A review of nanobody substitutions against RlpA

A tyrosine projecting from a helix marks this site on the bacterial endolytic peptidoglycan transglycosylase RlpA, a surface otherwise made of loops and strands. Every structure and effect on binding described here is computed by a prediction model, not measured.

Target sequence: MQHIQKGLLLSLCLLLAACSSRYDESHGGSWRGYSETGYASYYADRYHGKKTASGERYRNNLNSAAHMELPFGSMVRVTNLANGKSVVVKVNDRGAFKNGRIIDLSKSAFSTIGNIREGIIKVKIEVL

Starting nanobody: QVQLVESGGGLAKPGGSLRLSCVATGTIISSYNLGWYRQAPGKDRELVAEITTRGSTNYADSVKGRFTISRDDAKNAVYLQMSDLKSEDTAVYYCNIRRYPPGGGPGDYDEYWGQGTRVTVSS

A model of the two together, with the target as the first chain:
């Protein structure tokens, strides 16, 4: 119970911190340097070959991601906060996320920074 | 039955402007991401602009700084303001709406298309 409440409070604080994303006034509101903390999951194998929202085909072995707002083609560094490992992904898809999830990763991208058995990992994302 | 009706296409000279409109019936667009796509003869349909449910906009590189997408959820409409038109902008322009279910993946979305409106840019 204590850890669940701490996790929820920490998630809320991290979401609030992520919502205060850096705004680069010199670029008129560009996403470069935007950072957000939350949870990542990955696509099931059944999606391999399916058309993403950008029109690109999803492939298990390429490093790609879904995000609610970022422009297609955005390059994003995703860091697993538990182990410090990171991977760069291209945003080529959209999704709707709940419960503190902020990004869905391709299977290869998730496997680079975490174990598939974890299902969900806590991450920081940073637009390059 | 969901229907999307585009209007505002037509003939323009290079450097000119057009404003495309798309009005939805049979659904309320506020829960959808809205987009404009185009297809030139012999080419694949391509994304021109997208506006998300939260108002974030995304543009193809070829139209950045020239085109502006907007939404009016109260009028159930999405617009594309096209300025500084070029011959390369000649295409049929399609309105699109998409809604993504939580927990879904590629291809797991509700999607509707309009019939298209033709834009021709020639001197």

Numbering runs sequentially along each chain, not by an antibody scheme. In the starting model, the binder's CDR2 lies against target E69, P71 and R94, while CDR3 stretches from target Y47 to K98. Each mutant is built on the baseline, meaning the best design so far, and compared with it.

Mutant 1. Y109->T shrinks a CDR3 tyrosine that has no lasting contact with the target. The substitution sharply lowers predicted affinity. The model cannot place the mutant reliably, and direct contacts do not explain the loss. The tyrosine may help support the shape of CDR3.

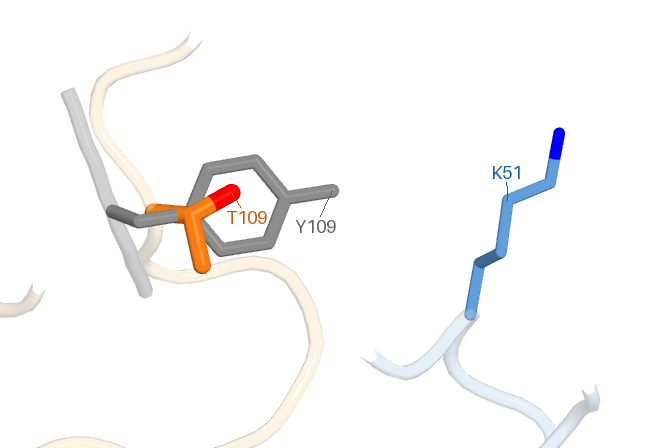
Binder Y109->T near target K51, with the old side chain in gray, the new one in orange and the target in blue. Dashes in these pictures mark polar contacts in a single prediction; the text goes by what most predictions agree on, which may be fewer bonds.

Mutant 2. N33->D changes a CDR1 residue that grazes target R94, and D108->S changes a CDR3 residue that rests against target Y47 and hydrogen-bonds to it. The modelled interaction loses strength against the baseline. Neither new residue keeps a steady hold on the target. Losing the Y47 bond is a plausible cause, though neither substitution is tested alone.

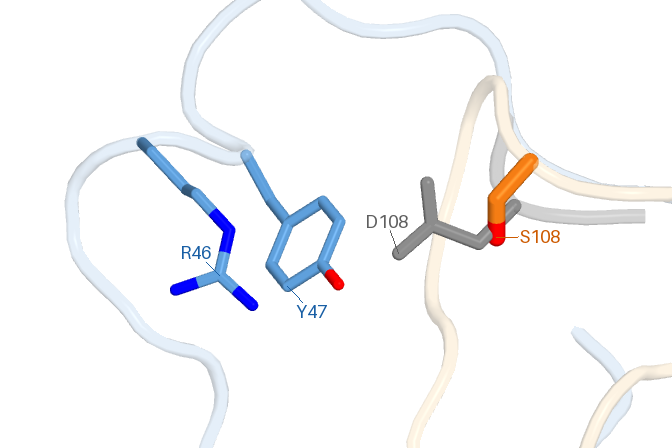
Binder D108->S beside target R46 and Y47.

Mutant 3. S56->I replaces a CDR2 serine hydrogen-bonded to target E69, and G107->W replaces a CDR3 glycine whose backbone pairs with that of target K51. The predicted grip is looser than before. I56 touches target W31 and E69 without the hydrogen bond, while W107 gives up K51 to lie against target Y43 and Y47, bonding to the latter. The binder shifts, and its T52 and R98 lose their bonds to target E69 and A53. The added bulk seems not to repay the lost polar contacts.

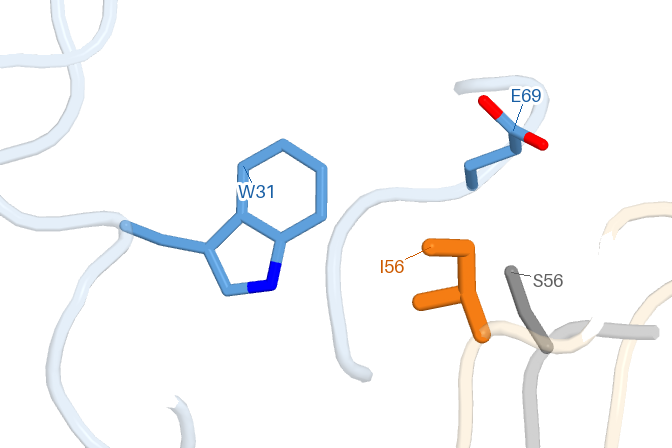
Binder S56->I with target W31 and E69.

Mutant 4. R98->S removes a CDR3 arginine bonded to the backbone of target A53, and P106->I replaces a CDR3 proline nestled among target Y43, Y47, K50, T52 and Y58. Together they greatly lower predicted affinity. No dependable binding position emerges. Proline both stiffens a loop and fits well against aromatic rings, so its loss could matter, but so could the arginine's.

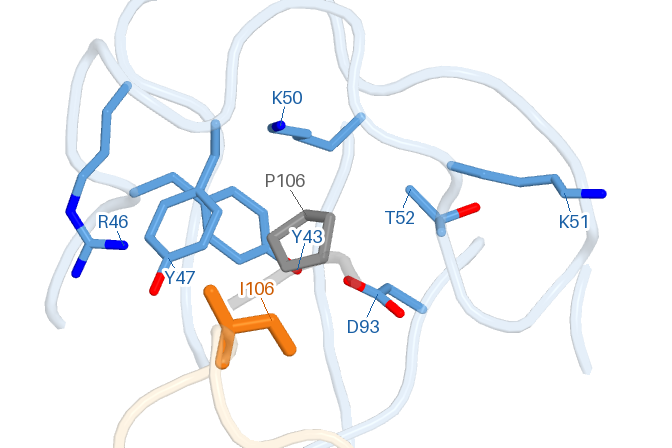
Binder P106->I laid onto the earlier design's pose, with target Y43, R46, Y47, K50, K51, T52 and D93.

Mutant 5. R54->N shortens a CDR2 arginine lying against target E69, and P106->F puts a phenyl ring where proline occupies the tyrosine-lined pocket. The computed interaction is far weaker than the baseline's. The complex is too uncertain for its contacts to be read. Phenylalanine may overfill the pocket, and removing a positive charge beside E69 may also cost something.

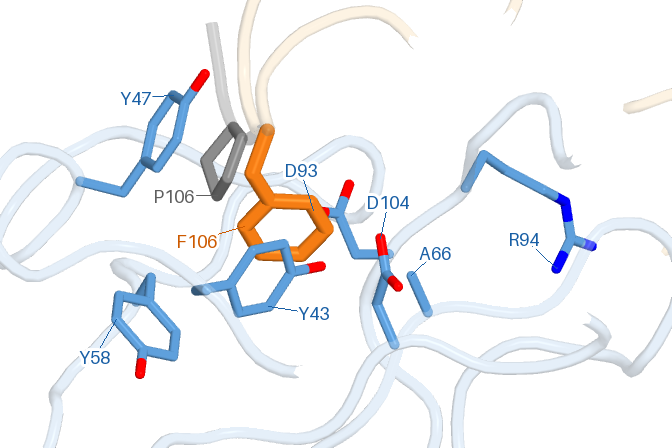
Binder P106->F overlaid on the earlier design's pose, with target Y43, Y47, Y58, A66, D93, R94 and D104.

Mutant 6. Y100->L replaces a CDR3 ring that spans target A53, R94 and G95. The modelled grip is looser than before. Leucine reaches only G95, and the binder shifts, gaining contacts such as R54 with target M68 while its framework L47 leaves target F72. A broad, flat ring probably bridges these target loops better than a shorter, branched side chain.

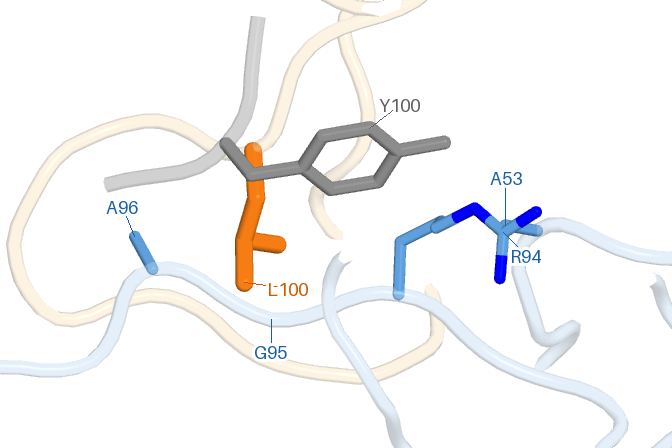
Binder Y100->L with target A53, R94, G95 and A96.

Mutant 7. P102->L changes a CDR3 proline that sits against target A96 and K98. The substitution raises predicted affinity, and this mutant becomes the baseline. Leucine keeps both contacts and also reaches target F97. The extra nonpolar contact with this loop is the likely source of the gain.

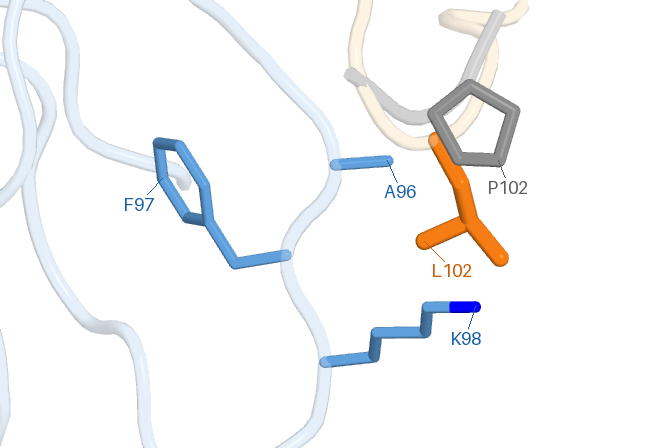
Binder P102->L with target A96, F97 and K98.

Mutant 8. R98->L puts a nonpolar side chain in place of the binder arginine that bonds to the backbone of target A53. The predicted interaction loses a great deal of strength against the baseline. The model finds no convincing arrangement for the pair. Leucine's side chain cannot donate that hydrogen bond, and it may also fail to support CDR3 as arginine does.

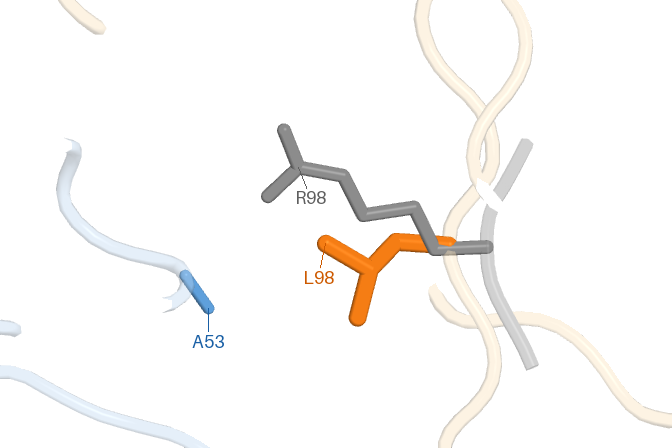
Binder R98->L near target A53.

Mutant 9. N58->Y enlarges a CDR2 residue touching target P71, and L102->P restores proline where leucine meets target A96, F97 and K98. The expected grip is tighter than before, and this mutant is the new baseline. Binder Y58 covers both P71 and F72 of the target, and binder E50 now touches F72 too, while P102 gives up F97. Because the reversion leaves N58->Y as the only difference from the start, the gain over the start belongs to the tyrosine. Its ring probably suits the nonpolar patch that proline and phenylalanine form.

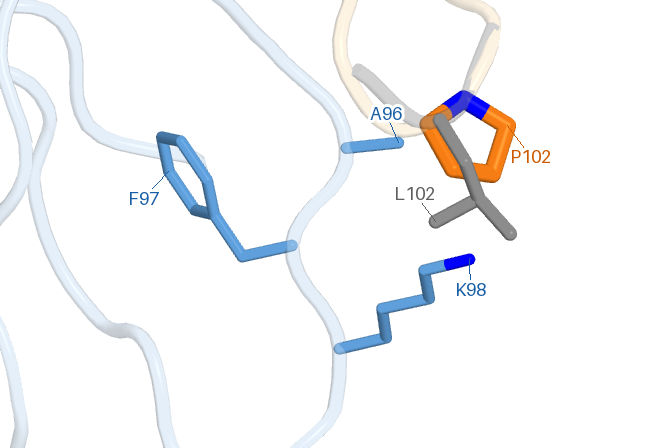
Binder L102->P with target A96, F97 and K98.

Mutant 10. R98->P replaces the binder arginine, which in this baseline only brushes target A53. The substitution steeply lowers predicted affinity. No reliable complex forms in the model. So faint a contact hardly explains the loss, which suggests that arginine helps organize CDR3. Proline may also distort the backbone at the base of the loop.

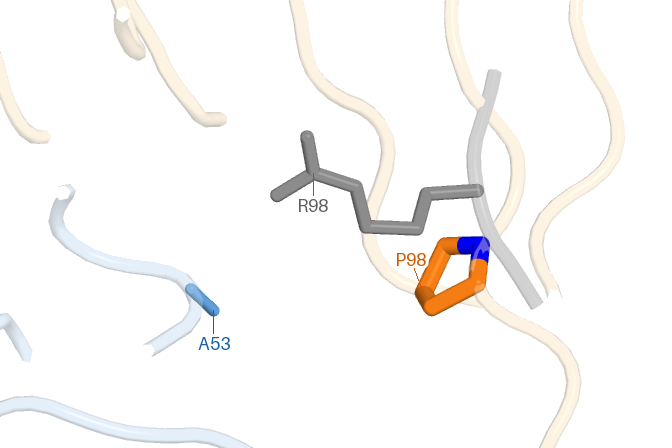
Binder R98->P near target A53.

Mutant 11. G105->D adds an acidic side chain to a CDR3 glycine whose backbone hydrogen-bonds to target Y47. The modelled interaction loses strength against the baseline. D105 forms a salt bridge with target R46 and touches Y47, but the backbone bond is gone. Binder G103 and G104 gain bonds to target A96 and R101, while binder Y100, P102 and P106 lose touch with target A53, A96 and Y47, respectively. Glycine probably permits a loop shape worth more than the new polar contacts.

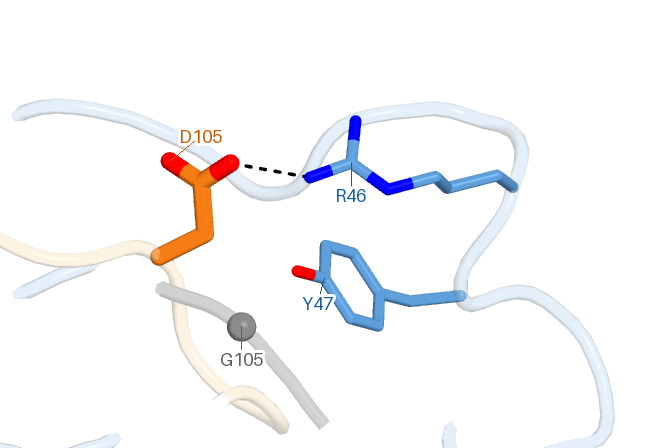
Binder G105->D with target R46 and Y47, the old binder laid onto the new pose.

Mutant 12. Y100->S removes the binder ring lying across target A53, R94 and G95. The predicted grip is much looser than before. The mutant cannot be positioned with confidence. Serine offers a hydroxyl but little surface, so this result and the milder loss with leucine both point to a need for the ring's breadth.

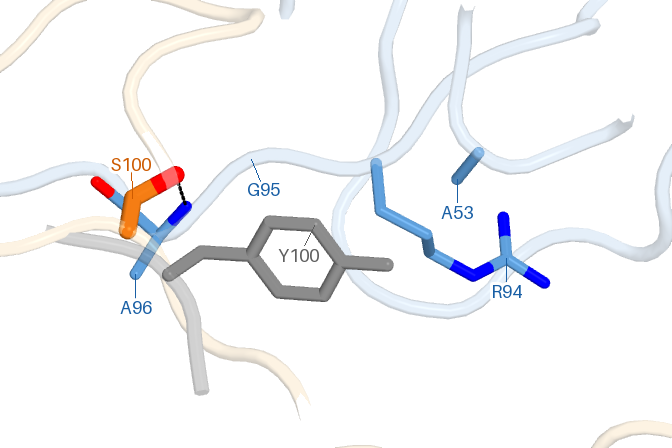
Binder Y100->S with target A53, R94, G95 and A96.

Mutant 13. E50->V replaces a CDR2 glutamate that forms a salt bridge with target R94 and touches target F72. The substitution drastically lowers predicted affinity. The model no longer settles on a placement. Valine is short and uncharged, so the missing charge pair with R94 is the likeliest explanation.

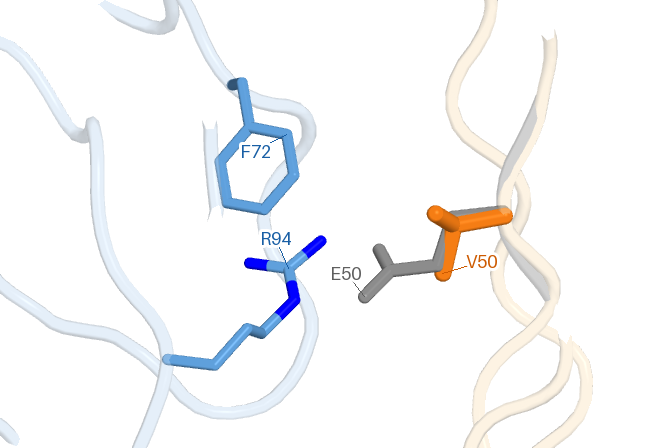
Binder E50->V laid onto the earlier design's pose, with target F72 and R94.

Mutant 14. T52->I removes a CDR2 hydroxyl bonded to target E69, and P106->R puts a long, charged side chain in place of the proline in the tyrosine pocket. The computed interaction falls far below the baseline in strength. There is no trustworthy structure to inspect. Arginine may fit poorly in a pocket bordered by target K50, and isoleucine cannot keep the side-chain bond to E69, but these effects cannot be separated.

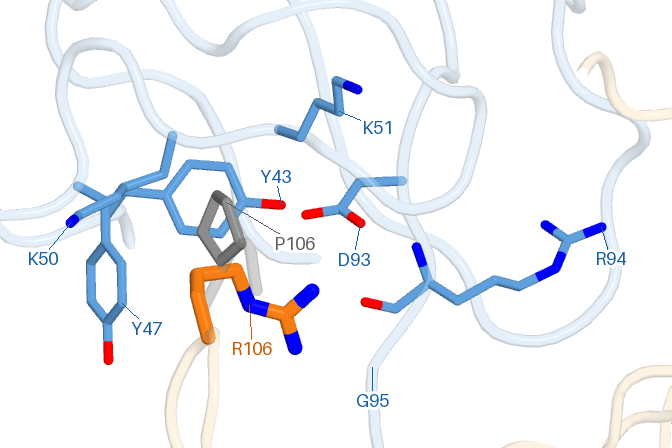
Binder P106->R overlaid on the earlier design's pose, with target Y43, Y47, K50, K51, D93, R94 and G95.

Mutant 15. Y58->F takes the hydroxyl off the binder ring covering target P71 and F72, and G104->A adds a methyl to a CDR3 glycine that skims target Y47 and D104. The modelled grip is looser than before. F58 keeps both partners and A104 still skims Y47. Binder Y109 gains contacts with target A53 and D93, but binder P102 leaves target A96, P106 leaves target Y58, and G107 loses its bond to target K51. These changes cluster in CDR3, hinting that alanine disturbs the loop, although the missing hydroxyl may contribute.

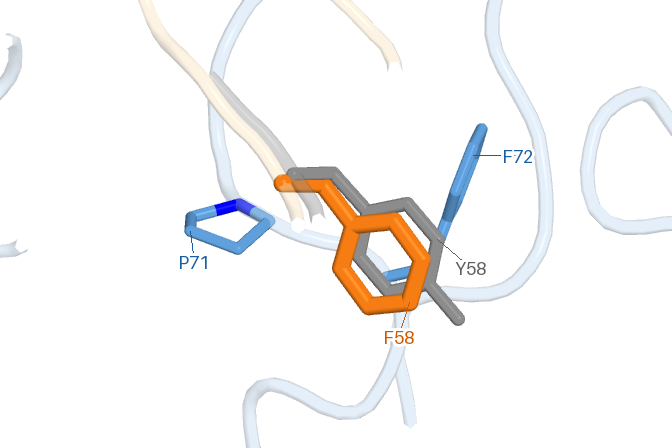
Binder Y58->F with target P71 and F72.

The best design overall is mutant 9, which differs from the start only by N58->Y. It is predicted to bind far better than the starting nanobody, and its interface is modelled with confidence.

Final nanobody: QVQLVESGGGLAKPGGSLRLSCVATGTIISSYNLGWYRQAPGKDRELVAEITTRGSTYYADSVKGRFTISRDDAKNAVYLQMSDLKSEDTAVYYCNIRRYPPGGGPGDYDEYWGQGTRVTVSS

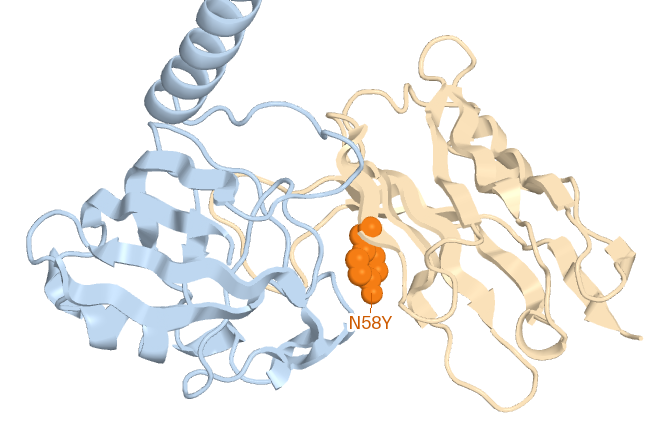
The whole final complex, with the target in pale blue, the binder in pale orange and the side chain from N58->Y as orange spheres.

In CDR2, the predictions favor tyrosine at binder position 58 over target P71 and F72, and glutamate at 50 paired with target R94. Binder T52 and S56 offer small hydroxyl groups to target E69, with binder R54 alongside, though these positions are tested only in double mutants.

In CDR3, they favor a broad aromatic ring at 100 and the retention of R98 and Y109, despite how little either touches the target in the final model. Leucine at 102 helps the starting design and remains untested alongside binder Y58. Around target Y47 and K51, the favored binder keeps glycine at 105 and, on the weaker evidence of paired substitutions, glycines at 104 and 107, a compact proline at 106 and aspartate at 108. The predictions argue against adding bulk to this turn, shrinking Y100, or trading the existing hydrogen bonds and salt bridge for nonpolar side chains.